# Side-chain substitutions in a minibinder against a nucleotidyltransferase

The starting design was a 63-residue minibinder with two helices, directed at a nucleotidyltransferase family protein from the TACK group.

Target sequence: MTSRKPTRKTVSGYTRFRNAQSVVPRLRKEPDELARKMLLIGYLTERLEREKPESVYIVSGQAIETYTAGQFRTGDIDIVTPDSKAAEEILKRIGFERERMIWLNKALGLAIHIVGLFAKNPEKARIIHAGPYKVRIVGVEDLIVDRLAAAKFWKSQVDLEQATALWKGFRSQIDLQYLRKRAKEEKVEDVLP

Starting binder: MLTKKQQEEILYTINRAWRAYARLYKEIRHDQENGSSPEEFKKVVDYFFEYIEILEEEFKEIF

Modelled complex:
């Protein structure tokens, strides 16, 4: 028997997309929004990383949504990539249209936001399997720090709630020495849980 | 001619600028949904975007 018991139902049993033109028609048939997002980013990541391995990361709001299993949903799929021109070529072939740093596809109701060039602190990143694809997501520790900084600097209650949810959900897996170091660097050590 | 250290500093600065722009742009979109977004704020953010693009193109070879 070759079937695997999935840890996430949304990613089991998917095959690679045959080509860029097959992406939208297949994803339109997928009822699970998170699966659509992860498969899309998986395809994009695999193609981008042919030249620059381990260079694409899900960050910001999409990373929060993924870690919190949808408790905090985001409108855009936030990623970093050092090669925005290659990303543009791939996204255009898939059928996305550009609006500044955001790539939109109305048929899918999805947007990809390229928010930077690289993950500043990639060492705590995690890998999620989206069917045959690997997708890298920035580490929980760095997300906590980022959200605490937004809560402190921008007075954002939502960002504080997100940081708290990450802390509570991942306490046993968090590298505390690393978290404290990063919090000190970002001047949020005083608001650590 | 830039040293390796100077190249790294420029690269990280451009990355930090893009991350800052992304945050500011999300604030503009959120404010527009609520029917209020100061025109001066939008102008500053638009100028910031253009400036980062110019810097990225000028230092394209270090990417």
């Amino acid at each position: 028997m070759t079937s695997r018991k999935p840890t996430r139902k949304t990613v089991s049993g998917y095959t690679r997309f045959r080509n860029a033109q097959s992406v939208v028609p297949r994803l339109r048939k997928e009822p699970d929004e998170l699966a659509r997002k992860m498969l899309l980013i998986g395809y994009l990541t695999e193609r981008l990383e042919r030249e620059k391995p381990e260079s694409v990361y899900i960050v910001s709001g999409q990373a929060i949504e993924t870690y919190t299993a949808g408790q905090f949903r985001t409108g855009d799929i936030d990623i970093v990539t050092p090669d925005s021109k290659a990303a543009e070529e791939i996204l255009k072939r898939i059928g996305f249209e550009r609006e500044r740093m955001i790539w939109l596809n109305k048929a899918l109701g999805l947007a990809i936001h390229i928010v930077g060039l690289f993950a500043k602190n990639p060492e705590k990143a995690r890998i999620i399997h989206a069917g045959p694809y690997k997708v890298r997501i920035v580490g929980v520790e760095d997300l906590i720090v980022d959200r605490l900084a937004a809560a402190k600097f921008w007075k954002s209650q939502v960002d504080l709630e997100q940081a708290t949810a990450l802390w509570k959900g991942f306490r046993s897996q968090i590298d505390l020495q690393y978290l404290r170091k990063r919090a000190k660097e970002e001047k949020v050590e005083d608001v650590l849980p | 001619m830039l040293t390796k250290k100077q190249q790294e500093e420029i690269l990280y600065t451009i990355n930090r600028a893009w991350r800052a722009y992304a945050r500011l742009y999300k604030e503009i979109r959120h404010d527009q949904e609520n029917g209020s977004s100061p025109e001066e704020f939008k102008k500053v953010v638009d100028y910031f975007f253009e400036y980062i693009e110019i810097l990225e193109e000028e230092f394209k070879e270090i990417f």

Helix 1 made most of the contacts. Its Leu11, Tyr12, Asn15, Trp18, Arg19 and Ala22 lay along the target loop from Val115 to Phe118, while Lys26 and Arg29 paired with target Asp78 and Asp76. From helix 2, Asp46 and Phe49 met target Arg100.

All structures and binding outcomes here were computed rather than measured. Each trial modified the best design so far, called the reference.

## Trial 1: R19M/F49Y

With R19M/F49Y, the binder was predicted to bind less tightly. Binder Arg19 had hydrogen-bonded to target Ser60 and packed against Val115, while binder Phe49 had rested on target Arg100 and Met101. Methionine lacks arginine's side-chain donors, and tyrosine adds a hydroxyl, but the variant could not be placed reliably and neither effect was isolated.

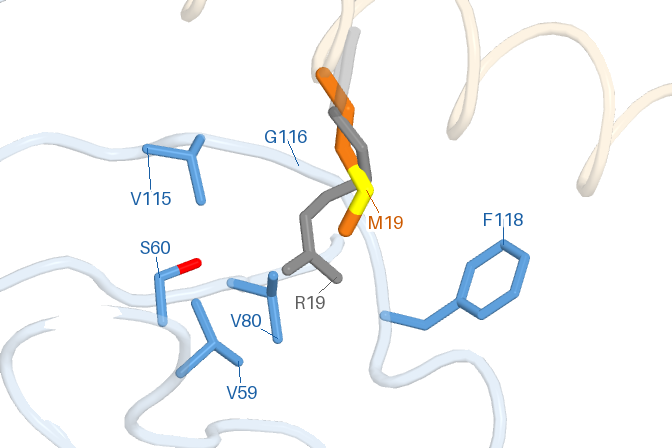
R19M near target Ser60 and Val115, with the old side chain gray, the new one orange and target residues blue. In every panel, a dashed line is a polar contact in that particular model; only those that persist from model to model count as bonds in the text.

## Trial 2: E58D

E58D was predicted to weaken the interaction. Glu58, on binder helix 2, had no consistent target contact, and the variant's pose was uncertain. Aspartate favors helices less than glutamate does, but the contacts offered no explanation.

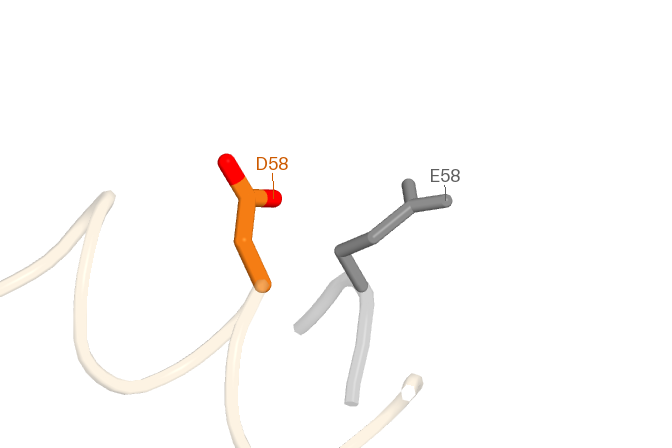
E58D, with no target residue close enough to draw.

## Trial 3: R16K/F49L

R16K/F49L was computed to be beneficial for binding and became the reference. Binder position 16 had no stable contact before or after. Leu49 kept phenylalanine's contact with target Met101 but left Arg100. Binder Trp18 traded target Met101 for Val115, Gly116 and a hydrogen bond to the Ile114 backbone, while binder Leu11 loosened from target Phe118. This resettling may explain the gain, though neither substitution could be credited alone.

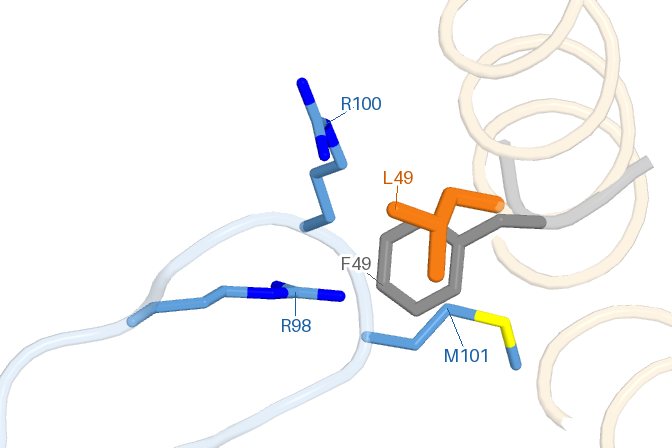
F49L near target Arg100 and Met101, with the old binder laid onto the new pose.

## Trial 4: R19S/A22Q

The R19S/A22Q variant was the weaker predicted binder, with no dependable pose. Both original residues had packed against target Val115, and binder Arg19 had also hydrogen-bonded to that residue's backbone and to target Ser60. Serine may have been too short, or glutamine too large for alanine's place.

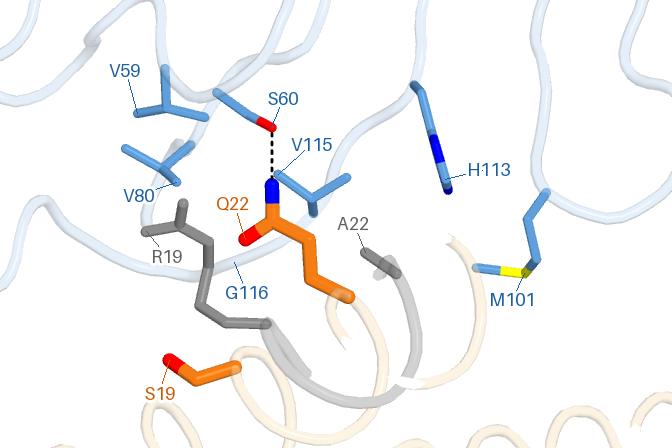
R19S/A22Q near target Ser60, His113 and Val115.

## Trial 5: E58D

On the updated reference, E58D again diminished predicted affinity. Binder Glu58 still lacked a regular partner, and the variant's placement was unresolved, leaving the loss unexplained.

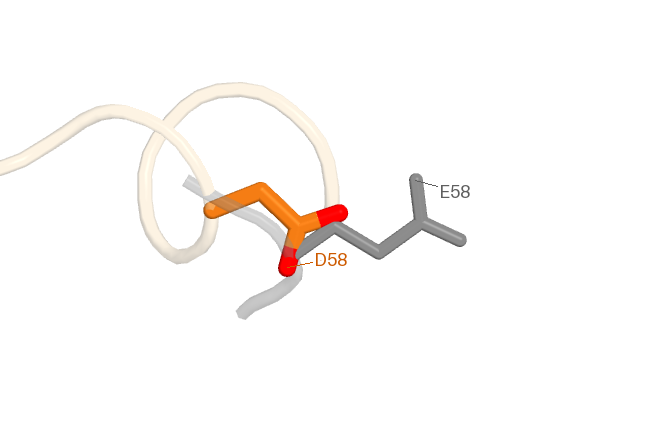
E58D, with no target residue within drawing range.

## Trial 6: L11F/A22L

For L11F/A22L, the prediction was a large loss of affinity. Binder Leu11 had only grazed target Leu117 and Phe118, while binder Ala22 sat against target Val115. Both replacements added bulk along the same loop and may have crowded it, although no reliable pose emerged to show this.

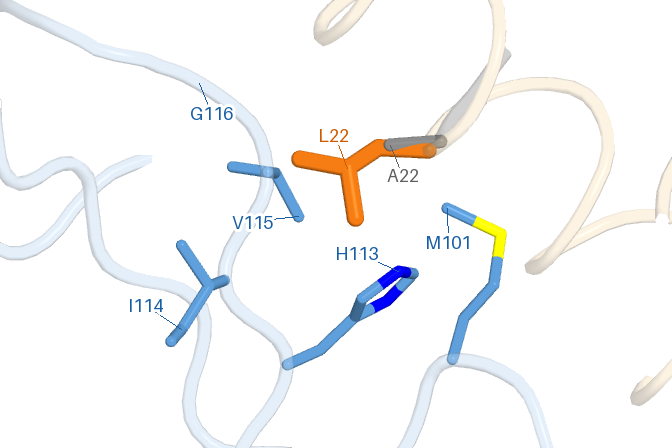
A22L near target His113 and Val115, with the variant laid onto the earlier pose.

## Trial 7: L11F

With L11F alone, the binder was predicted to bind much less tightly and again lacked a settled pose. This substitution was thus sufficient for a large loss, leaving the effect of A22L unknown. Despite leucine's light contact, the space beside target Leu117 and Phe118 may not have suited a rigid ring.

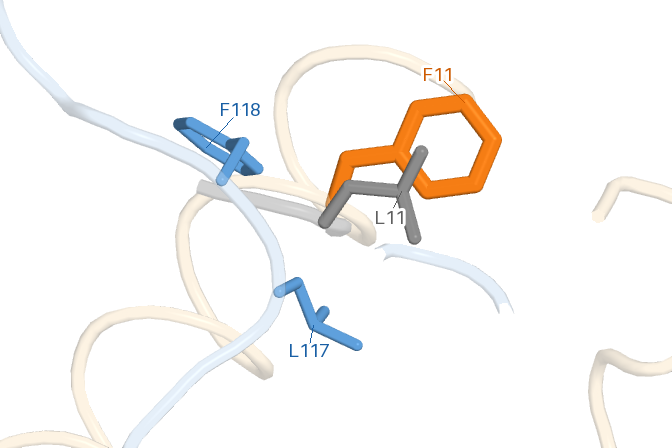
L11F beside target Leu117 and Phe118, with the variant laid onto the earlier pose.

## Trial 8: L11A/F63L

L11A/F63L greatly weakened the modelled interaction and left the pose in doubt. Binder Leu11 and the terminal Phe63 had both bordered target Leu117. Shrinking them together may have removed too much hydrophobic surface there, or loosened the binder's own packing.

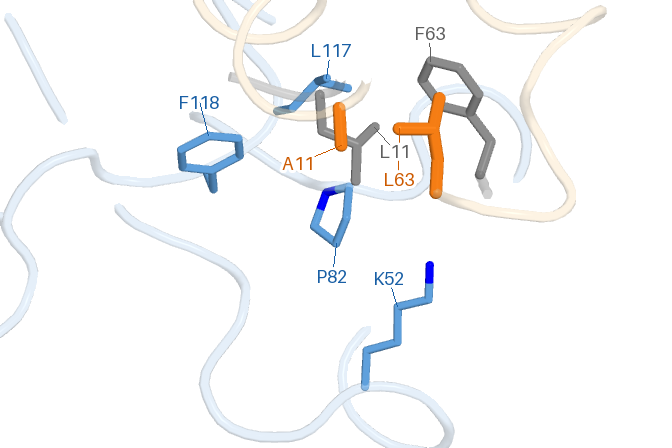
L11A/F63L near target Pro82, Leu117 and Phe118, with the variant laid onto the earlier pose.

## Trial 9: F41W/F63H

F41W/F63H was predicted to be strongly detrimental, and no trustworthy pose was obtained. Binder Phe41 had brushed target Arg100, and binder Phe63 had packed against target Leu117. Polar histidine is a poorer partner for leucine, but the bulkier tryptophan could also have been responsible.

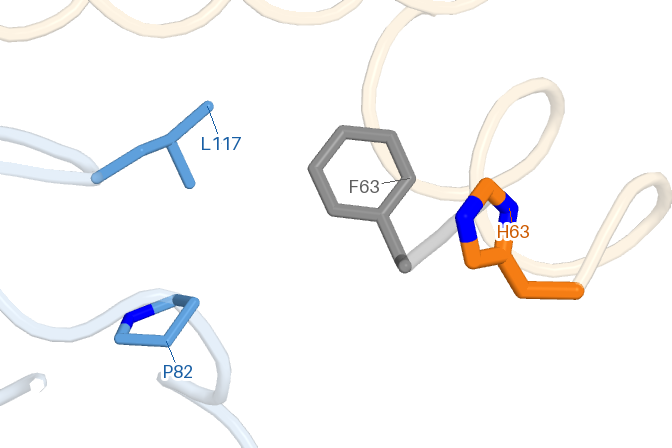
F63H near target Pro82 and Leu117, with the variant laid onto the earlier pose.

## Trial 10: F41Y/E56F

The F41Y/E56F variant was predicted to be neither stronger nor weaker, so the reference stayed. Binder Tyr41 made no lasting contact, and Phe56 exchanged glutamate's hydrogen bond to target Ser84 for a glancing contact with Met101. Binder Tyr12 moved from target Phe118 to Lys120, among other shifts. The gains and losses may have balanced.

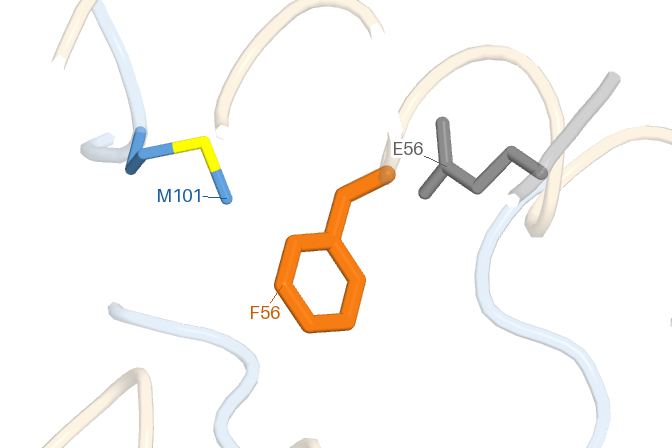
E56F near target Met101, with the old binder laid onto the new pose.

## Trial 11: R19E/E56K

R19E/E56K lowered predicted affinity. Binder Lys56 preserved the hydrogen bond to target Ser84. Binder Glu19 formed a salt bridge with target Lys120 but gave up arginine's contacts with Ser60 and Val115. The new ion pair perhaps failed to compensate, although both charge reversals could have contributed.

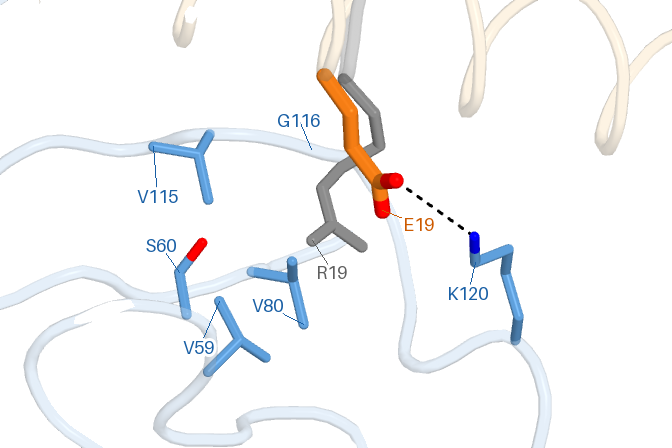
R19E near target Ser60, Val115 and Lys120.

## Trial 12: W18L

W18L brought a large predicted gain of affinity and became the reference. Binder Trp18 had hydrogen-bonded to the target Ile114 backbone and covered Val115, Gly116 and Leu117, whereas leucine touched only Leu117. Binder Tyr12 gained packing against target Lys120 and hydrogen bonds to Arg182 and Glu186, while binder Leu49 left target Met101. Removing the bulky indole probably let the binder settle differently, so that a smaller local footprint allowed a better overall fit.

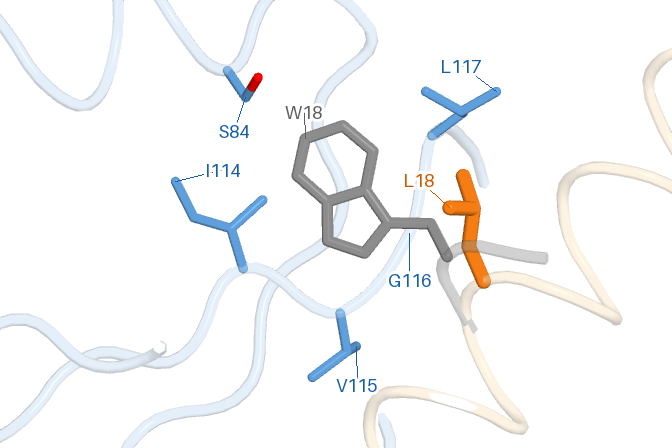
W18L beside target Ile114, Val115, Gly116 and Leu117.

## Trial 13: R19M/D31N

With R19M/D31N, the binder was predicted to bind more tightly, and both substitutions were carried forward. Binder Met19 kept the packing against target Val115 while relinquishing arginine's contacts with Val59, Ser60 and Asp146. Position 31 had no persistent contact in either form. Binder Lys16 gained packing against target Glu186, and binder Tyr21 against target Met101.

Methionine may have covered the valine without the cost of burying a charge. However, R19M had accompanied a predicted loss in trial 1, so any benefit may have depended on the new seating, or come from D31N.

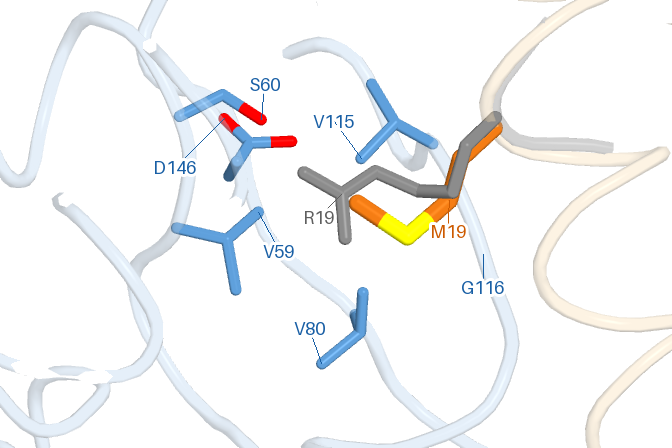
R19M near target Val59, Ser60, Val115 and Asp146.

## Trial 14: F48Y/I52M

F48Y/I52M left the predicted interaction about the same and was not adopted. Binder Tyr48 packed against target Trp154 as phenylalanine had, and position 52 remained without a steady partner. The preserved ring probably maintained the fit.

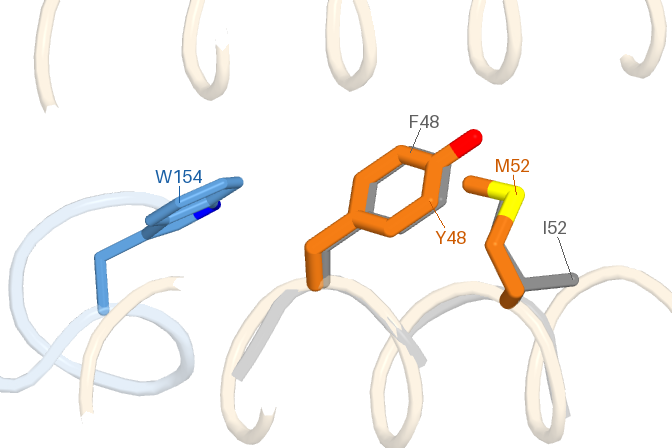
F48Y/I52M near target Trp154.

## Trial 15: L49F/E58D

L49F/E58D was predicted to be neutral for binding, and the reference was kept. Binder position 49 now had no regular target contact with either side chain. Binder Glu58 had by this stage acquired a salt bridge to target Lys187, which aspartate preserved. This changed setting may explain why E58D was tolerated here, although L49F could have masked a cost.

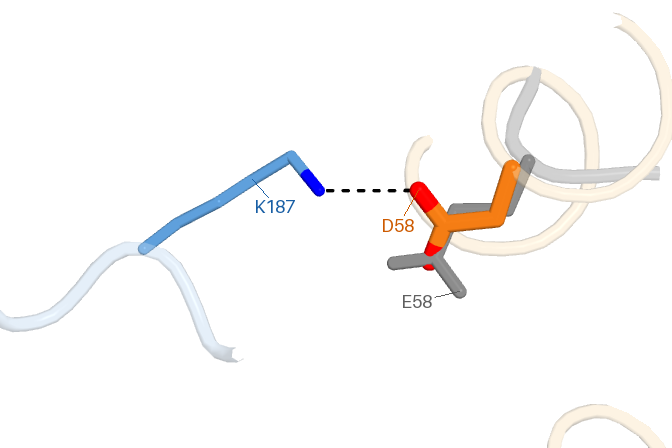
E58D beside target Lys187.

## Trial 16: N15V/R29N

The N15V/R29N variant was a far weaker binder in the prediction, with no convincing pose. Binder Asn15 had hydrogen-bonded to the backbone of target Leu117 and Phe118, which valine's side chain cannot do. Binder Arg29 had paired with target Asp76 and packed against Ile102, roles ill suited to short, neutral asparagine. Losing either anchor might have sufficed.

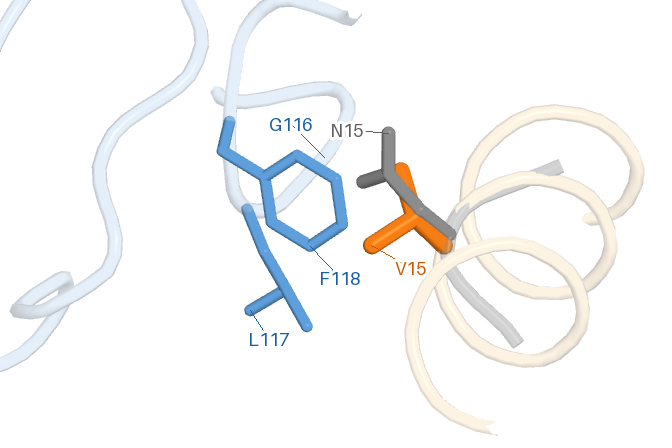
N15V beside target Leu117 and Phe118, with the variant laid onto the earlier pose.

## Trial 17: R23L

R23L reduced predicted affinity. Leucine retained the packing against target Trp154 and removed a positive charge near target Arg147, but forfeited the salt bridge to Asp159. Binder Glu27 also lost contact with target Trp154, and binder Ile54 with target Lys187. These losses apparently outweighed any relief of repulsion.

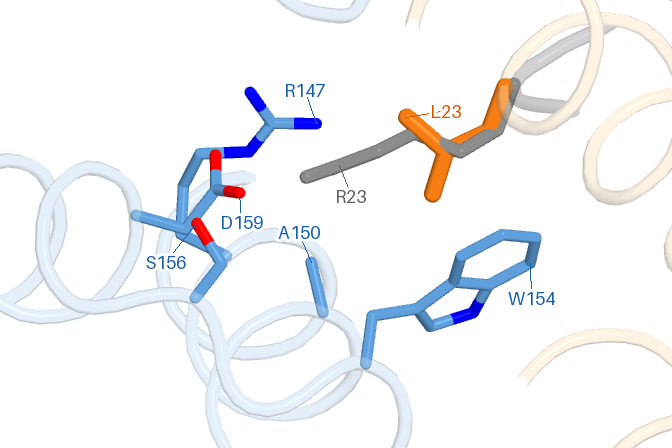
R23L near target Arg147, Trp154 and Asp159.

## The resulting design

The best design came from trial 13 and carried R16K/W18L/R19M/D31N/F49L. It was predicted to bind far better than the starting design, with a confidently modelled interface.

Final binder: MLTKKQQEEILYTINKALMAYARLYKEIRHNQENGSSPEEFKKVVDYFLEYIEILEEEFKEIF

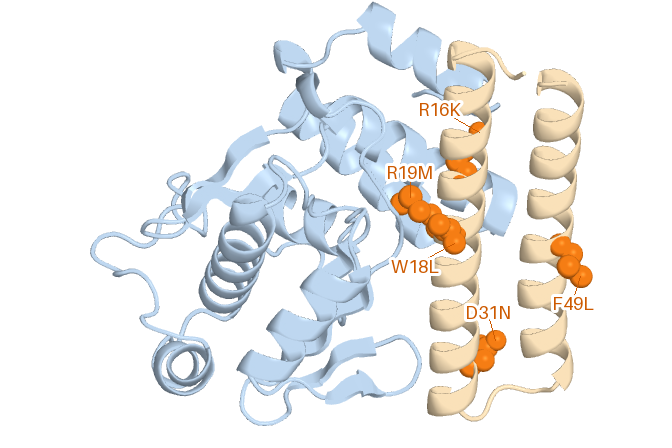
The final complex, with the target pale blue, the binder pale orange and side chains that differ from the start as orange spheres.

## What the target wants from a binder

Along the target loop from Val115 to Phe118, the predictions favored modest nonpolar side chains on binder helix 1: Leu11, Leu18, Met19 and Ala22, with Asn15 bonding to the loop's backbone. The clearest evidence was for leucine over phenylalanine at 11 and over tryptophan at 18.

Charged target residues were met by complementary partners. Binder Tyr12 and Lys16 engaged target Glu186, while binder Arg23, Lys26, Arg29 and Glu58 paired with target Asp159, Asp78, Asp76 and Lys187, respectively. Aromatic residues completed the interface, with binder Tyr21 and Tyr25 on target Met101, and binder Tyr47, Phe48 and Tyr51 on target Phe153 or Trp154.

The predictions argued against large rings at binder positions 11 and 18, and against leucine in place of Arg23. Less certainly, because the substitutions came in pairs, they disfavored serine or glutamate at 19, enlarging Ala22, and replacing Asn15, Arg29 or Phe63.